A binder at this site must cover exposed hydrophobic side chains while accommodating the acidic and basic groups around them, which are costly to strip of water. The target is an archaeal BFN domain-containing protein, and the binder is an antibody Fv, numbered sequentially along each chain. All structures and binding effects described here are predicted by computation, not measured in a laboratory.

Target: MPDELPDTDEEYVLAKISYVGFADPRGQEGIVKLKTFEGKEFPMRAFSGEVARHILRFRDGDKNTIPTIYNLVEEIAVIQDLLLMEVRVYQSGSVLRANLYFKSRKENLVLRNYRASDSIALAAYYDVPIKVRKKLFEEAIQQ

Starting antibody: VH: QVQLVQSGAEVKKPGSSVKVSCKVSGGSFSLSIINWVRQAPGQGLEWMGRILPIDDSTNYAQKFQGRVTITADESTSTAYMELSSLRSEDTAVYYCARQRPPRNVFIWGQGTMVTVSS VL: DIQMTQSPSSLSASVGDRVTITCQASQDIRSRLNWYQHKPGKAPNLLISDANKLQTGVPSRFSGSGSGTHFTFTISSLQPEDIATYYCQHNYNFLSMTFGQGTKLEIK

Predicted structure:
Amino acid sequence: MPDELPDTDEEYVLAKISYVGFADPRGQEGIVKLKTFEGKEFPMRAFSGEVARHILRFRDGDKNTIPTIYNLVEEIAVIQDLLLMEVRVYQSGSVLRANLYFKSRKENLVLRNYRASDSIALAAYYDVPIKVRKKLFEEAIQQ
Amino acid sequence: QVQLVQSGAEVKKPGSSVKVSCKVSGGSFSLSIINWVRQAPGQGLEWMGRILPIDDSTNYAQKFQGRVTITADESTSTAYMELSSLRSEDTAVYYCARQRPPRNVFIWGQGTMVTVSS
Amino acid sequence: DIQMTQSPSSLSASVGDRVTITCQASQDIRSRLNWYQHKPGKAPNLLISDANKLQTGVPSRFSGSGSGTHFTFTISSLQPEDIATYYCQHNYNFLSMTFGQGTKLEIK
Repeated sequence: MPDELPDTDEEYVLAKISYVGFADPRGQEGIVKLKTFEGKEFPMRAFSGEVARHILRFRDGDKNTIPTIYNLVEEIAVIQDLLLMEVRVYQSGSVLRANLYFKSRKENLVLRNYRASDSIALAAYYDVPIKVRKKLFEEAIQQ
Repeated sequence: QVQLVQSGAEVKKPGSSVKVSCKVSGGSFSLSIINWVRQAPGQGLEWMGRILPIDDSTNYAQKFQGRVTITADESTSTAYMELSSLRSEDTAVYYCARQRPPRNVFIWGQGTMVTVSS
Repeated sequence: DIQMTQSPSSLSASVGDRVTITCQASQDIRSRLNWYQHKPGKAPNLLISDANKLQTGVPSRFSGSGSGTHFTFTISSLQPEDIATYYCQHNYNFLSMTFGQGTKLEIK
């Protein structure tokens, strides 16, 4: 469980992926930046190059070239009548975590404490909102 | 495979209401987003609103807020759009359109002509 | 609310001409923009999804480009059957499905 109860919508702000790239020429480490619609920016490191490449291809609309784990999540979600609605990113200790918000037959279903990188890639796959805890934009975190 | 079949044409008097149905077959209804779009003669396509049947949440265009009600019946896999206080400018073809996230492909119903005449 | 502004509102061109239509979004929508062809009496026909993904069965003379807030739709060589109204449409956040005002295309 995170140290805070970060599930209230008022504590979060809508963000978008403003940049995806790599920290090295061989593309082994990814960089992602999130930006609010007001222009506040939150850079993220510690993405694998593979995750960054998935985000890039999903943003280009490529969701079906050789199925990956993201396609598997969609397939299982469809079988279980689950729909991903949004992803919320927050800090837990020194690391970034995320909660996944699904709907399930008129119920809200929250899956908690996933890696922020994987969760942002899943949000890009689904084309659903990414929300970021407001506190993160006021305090830089160490990557 | 996914098909949307809408109810038939209607003629209505000003001040009345119309309720158009949209039956979805060949795919998951609950995971769909069902949009309603209309086109009046000589006019562009106009989004009216949408429903997400899994939780019945709706979102309506500001222009139609207060006059449009979109509902869903999961047991029959049918969405409905009801437009009240009809005026002559509501004469249009009304379409339903279905999307299933994360896929950005829309499947359209055949359209329902609604004529409002005094 | 995301506003979509199309330009021009109408266009007259000859068979074989290159036709270009633009669409501007009021905010960054990445590539979440579709192009539709609409002929009277028919359902809207999706030509291009996600700014540049040509749909199956759509002739290769149709193309799209752009990202962010500025998008372009092109017919490389206009054909008589391309008489229609063309719309851009976003579904950036799945909460709404807003169309541009449309571009009526006529052939001289």

Each variant is compared with the template, the best design so far, which is initially the starting antibody.

The predicted effect of light Lys53→Asn is that binding gets neither stronger nor weaker. The lysine only grazes target Gly61, and asparagine makes no lasting contact, so little seems at stake. Elsewhere, heavy Ser28 gains a hydrogen bond to target Asp81, while heavy Arg100 loses its salt bridge to target Glu74.

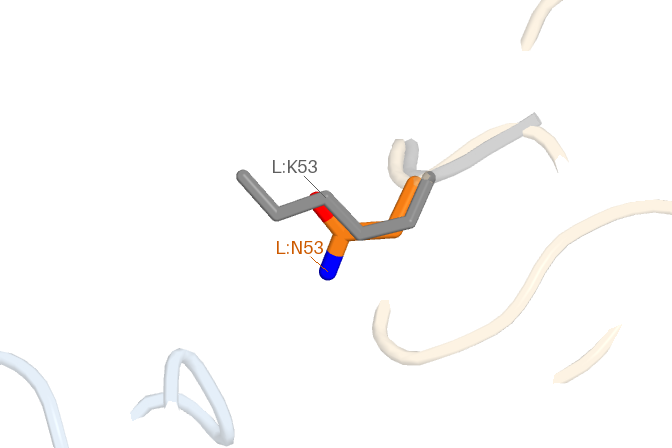
Light Lys53→Asn, with the old side chain gray and the new one orange; target residues, blue in close-ups, are too distant to appear. The close-ups each come from a single predicted structure, whose polar contacts are dashed; the text goes by what most predictions agree on, which may be fewer bonds.

Heavy Pro102→Arg, within CDR-H3, is predicted to strongly disfavor binding. Proline nestles against target Glu74, Tyr125 and Tyr126, and its backbone hydrogen-bonds to target Lys63. With arginine, the antibody cannot be placed reliably. A long, charged side chain probably cannot stand in for a compact ring that also stiffens the loop.

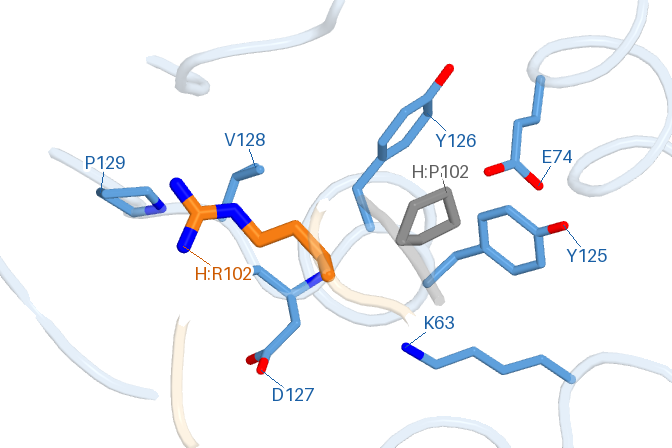
Heavy Pro102→Arg, with target Lys63, Glu74, Tyr125 and Tyr126.

Grafting heavy Ile54→Phe onto the template greatly loosens its predicted grip. This CDR-H2 isoleucine lies against target Lys103, Ser104 and Arg105, whereas phenylalanine yields no trustworthy binding arrangement. Both are hydrophobic, which suggests that the trouble is the ring's size or shape.

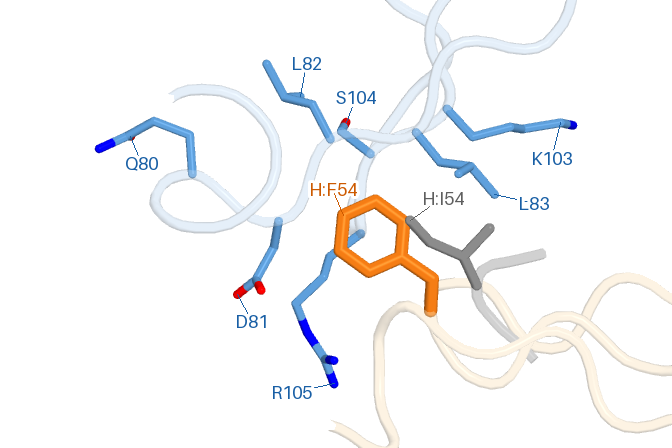
Heavy Ile54→Phe, with target Leu83, Lys103, Ser104 and Arg105.

With heavy Arg100→Tyr, binding is expected to stay about the same. In CDR-H3, a salt bridge to target Glu74 gives way to a hydrogen bond and packing with that same helix residue. These may compensate, even though heavy Pro102 loses contact with target Tyr125 and heavy Arg103 loses its hydrogen bond to target Asn64.

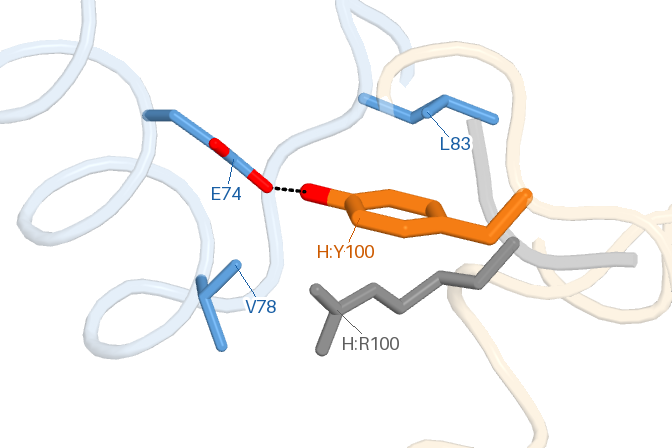
Heavy Arg100→Tyr, with target Glu74, Val78 and Leu83.

Heavy Arg103→Tyr, in the same loop, has a neutral influence on modelled binding. Arginine hydrogen-bonds to target Asn64 and forms a salt bridge with target Glu74; tyrosine rests against the glutamate and hydrogen-bonds to it. Apparently a neutral donor can replace either arginine while the other remains.

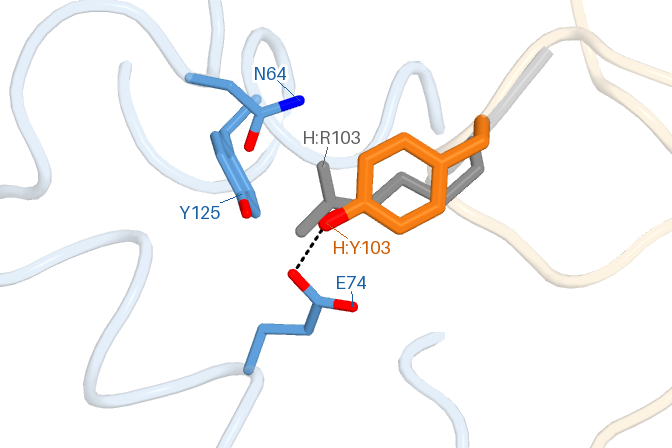
Heavy Arg103→Tyr, with target Asn64, Glu74 and Tyr125.

Adding light Ser31→Trp to the template is expected to loosen its grip sharply. The CDR-L1 serine only brushes target Arg59, while tryptophan lies against target Leu14, Lys16 and Phe37. The antibody shifts, and CDR-H3 loses contacts with target Tyr125 and Asn64. Making room for the ring plausibly disturbs the established interface.

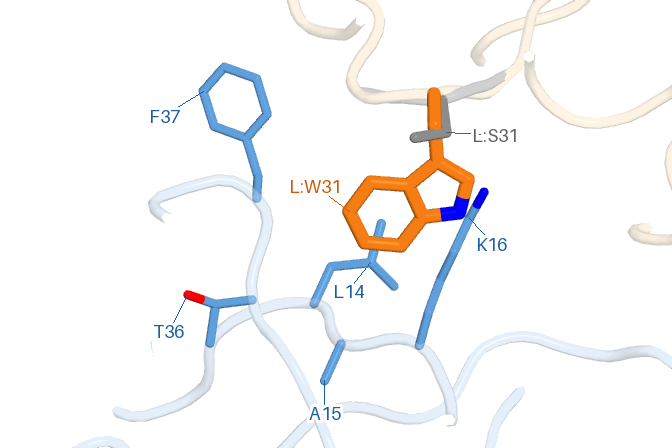
Light Ser31→Trp, with target Leu14, Lys16 and Phe37.

The computed result of heavy Pro53→Trp is little change in binding. This CDR-H2 proline has no persistent partner, and tryptophan hydrogen-bonds to target Arg105 through its backbone, so the large ring seems to add little. Light Arg30 gains a salt bridge to target Asp60, but heavy Arg100 loses its own to target Glu74.

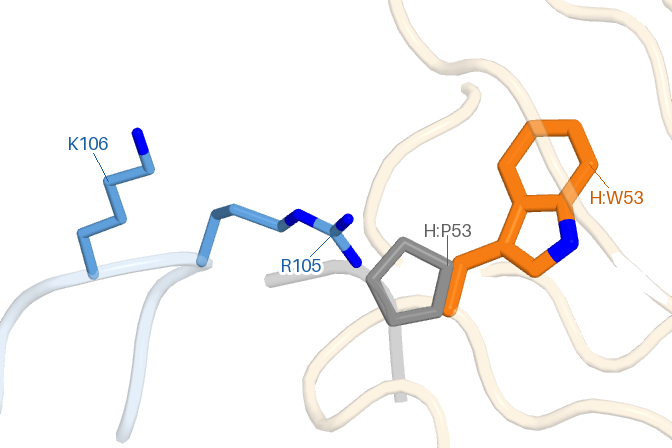
Heavy Pro53→Trp, with target Arg105 and Lys106.

Light Lys53→Leu, within CDR-L2, is computed to disfavor binding. Leucine settles against target Gly61, which lysine only grazes. Since asparagine is tolerated here, the lost charge is an unlikely cause. More plausibly, a hydrophobic group suits this aspartate-flanked stretch of target loop poorly.

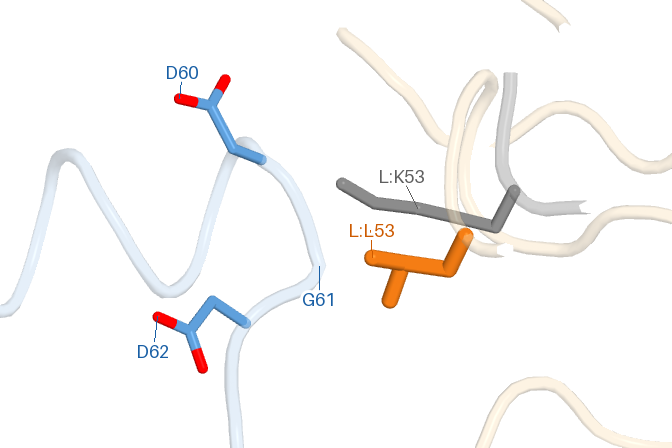
Light Lys53→Leu, with target Asp60, Gly61 and Asp62.

Grafting light Asn93→Gly onto the template improves its predicted grip. Neither residue makes steady contact with the target, but heavy Ser57 gains a hydrogen bond to target Lys103, and light Arg30 a salt bridge to target Asp60. The benefit looks indirect, perhaps because glycine allows CDR-L3 a more comfortable backbone shape. This variant becomes the template.

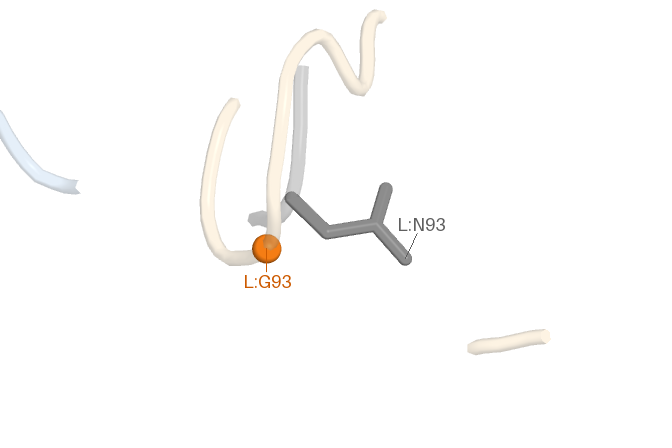
Light Asn93→Gly, with no target residue near enough to show.

The predicted effect of heavy Ser57→Glu is that binding gets weaker. In CDR-H2, the hydrogen bond to target Lys103 becomes a salt bridge, which alone does not explain the decline. Heavy Asp55 already pairs with that lysine, so a second carboxylate may cost more in repulsion and lost hydration than it returns.

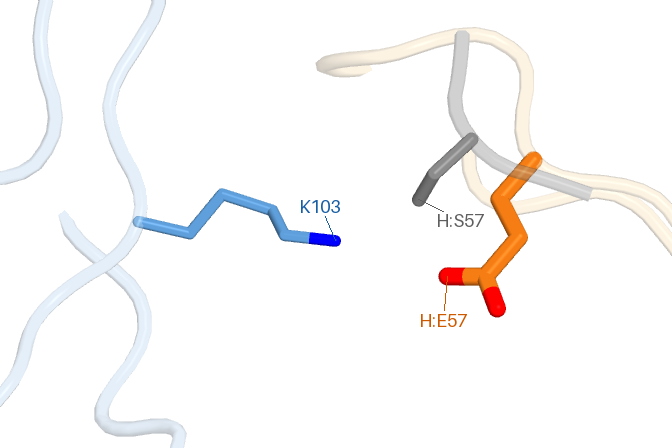
Heavy Ser57→Glu, with target Lys103.

Light Phe94→Tyr, within CDR-L3, is predicted to favor binding. Phenylalanine contacts target Met85, Val128 and Pro129. Tyrosine covers target Leu83, Met85 and Val128 and hydrogen-bonds to the backbone of target Leu84, so its hydroxyl probably anchors the ring on this hydrophobic patch.

Elsewhere, light Asp50 meets target Gly61, and light Arg32 no longer sits close to the like charge of target Lys63, although both contacts gained with light Gly93 disappear. The replacement joins that glycine in the template.

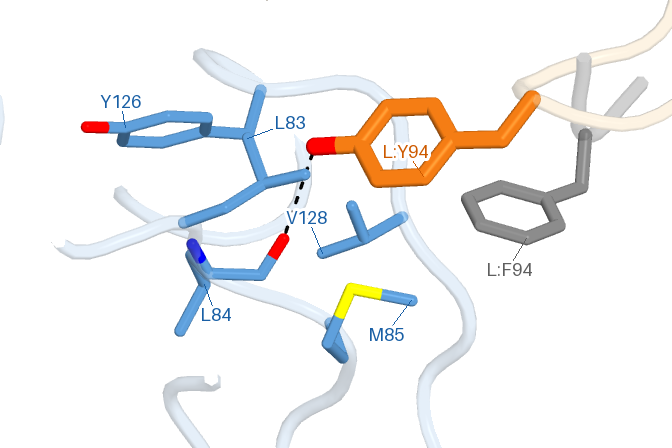
Light Phe94→Tyr, with target Leu83, Leu84, Met85 and Val128.

Putting light Tyr94→Trp into the template loosens its modelled grip. Tryptophan still touches target Met85, but trades the other tyrosine contacts for packing on target Asp127 and a hydrogen bond to its backbone. Light Arg32 stops packing against that aspartate and again approaches target Lys63. The larger ring seems unable to sit where tyrosine does.

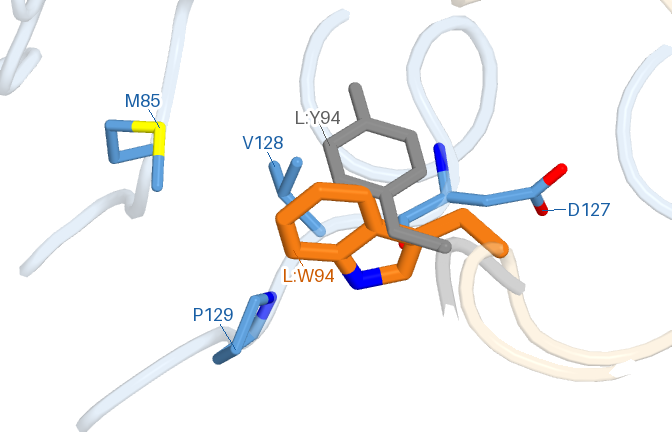
Light Tyr94→Trp, with target Met85, Asp127, Val128 and Pro129.

With light Tyr92→Glu, binding is predicted to get stronger. Neither side chain has a lasting target contact at this CDR-L3 position, so contacts do not explain the gain. Longer-range electrostatics or a change in loop shape are possibilities. The replacement is carried into the template.

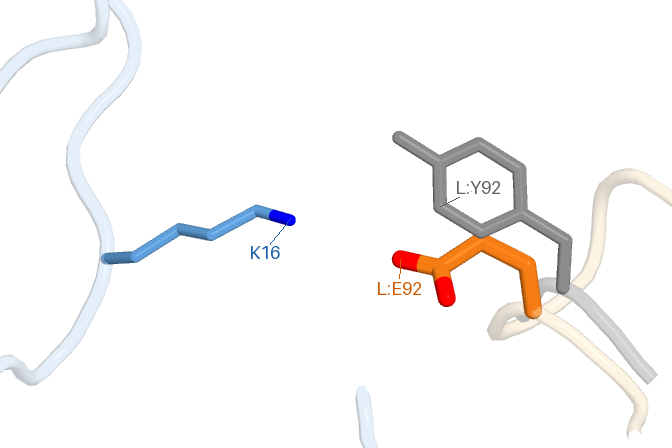
Light Tyr92→Glu, with target Lys16.

Light Tyr94→Ile is expected to disfavor binding. Isoleucine only skims target Met85 and Asp127, giving up tyrosine's packing and its hydrogen bond to target Leu84. Heavy Arg100 also loses contact with target Val78, and heavy Arg103 a hydrogen bond to target Tyr125. Hydrophobicity without the ring's reach and hydroxyl appears insufficient.

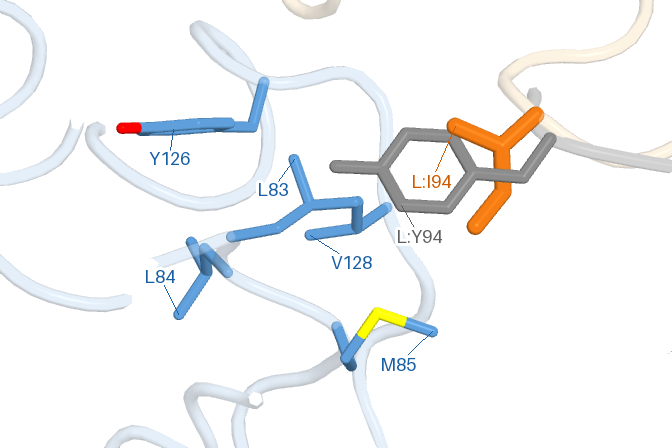
Light Tyr94→Ile, with target Leu83, Leu84, Met85 and Val128.

The best design overall carries light Tyr92→Glu/Asn93→Gly/Phe94→Tyr. Its interface is modelled with confidence, and it is predicted to bind far better than the starting antibody.

Final antibody: VH: QVQLVQSGAEVKKPGSSVKVSCKVSGGSFSLSIINWVRQAPGQGLEWMGRILPIDDSTNYAQKFQGRVTITADESTSTAYMELSSLRSEDTAVYYCARQRPPRNVFIWGQGTMVTVSS VL: DIQMTQSPSSLSASVGDRVTITCQASQDIRSRLNWYQHKPGKAPNLLISDANKLQTGVPSRFSGSGSGTHFTFTISSLQPEDIATYYCQHNEGYLSMTFGQGTKLEIK

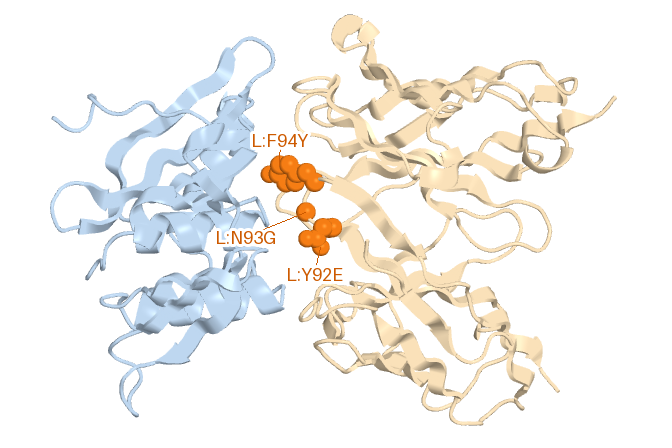
The final complex, with the target pale blue, the antibody pale orange and the changed side chains as orange spheres.

The predictions favor a binder that covers the hydrophobic surface around target Leu83 with heavy Leu31, Ile54 and Pro101 and light Tyr94, whose ring and hydroxyl do better than phenylalanine, tryptophan or isoleucine. They favor compact proline at heavy 102, against target Tyr125 and Tyr126, and hydrogen-bond donors at heavy 100 and 103 for target Glu74. Around these, heavy Ser28 and Ser30 hydrogen-bond to target Asp81, heavy Asp55 pairs with target Lys103, and light Arg30 and Arg32 pair with target Asp127. Glutamate at light 92 and glycine at light 93 appear to help indirectly.

The predictions argue against arginine at heavy 102, bulky rings at heavy 54 or light 31, leucine in place of a polar residue at light 53, and an extra acid at heavy 57. A new contact alone is a poor guide to predicted binding at this site.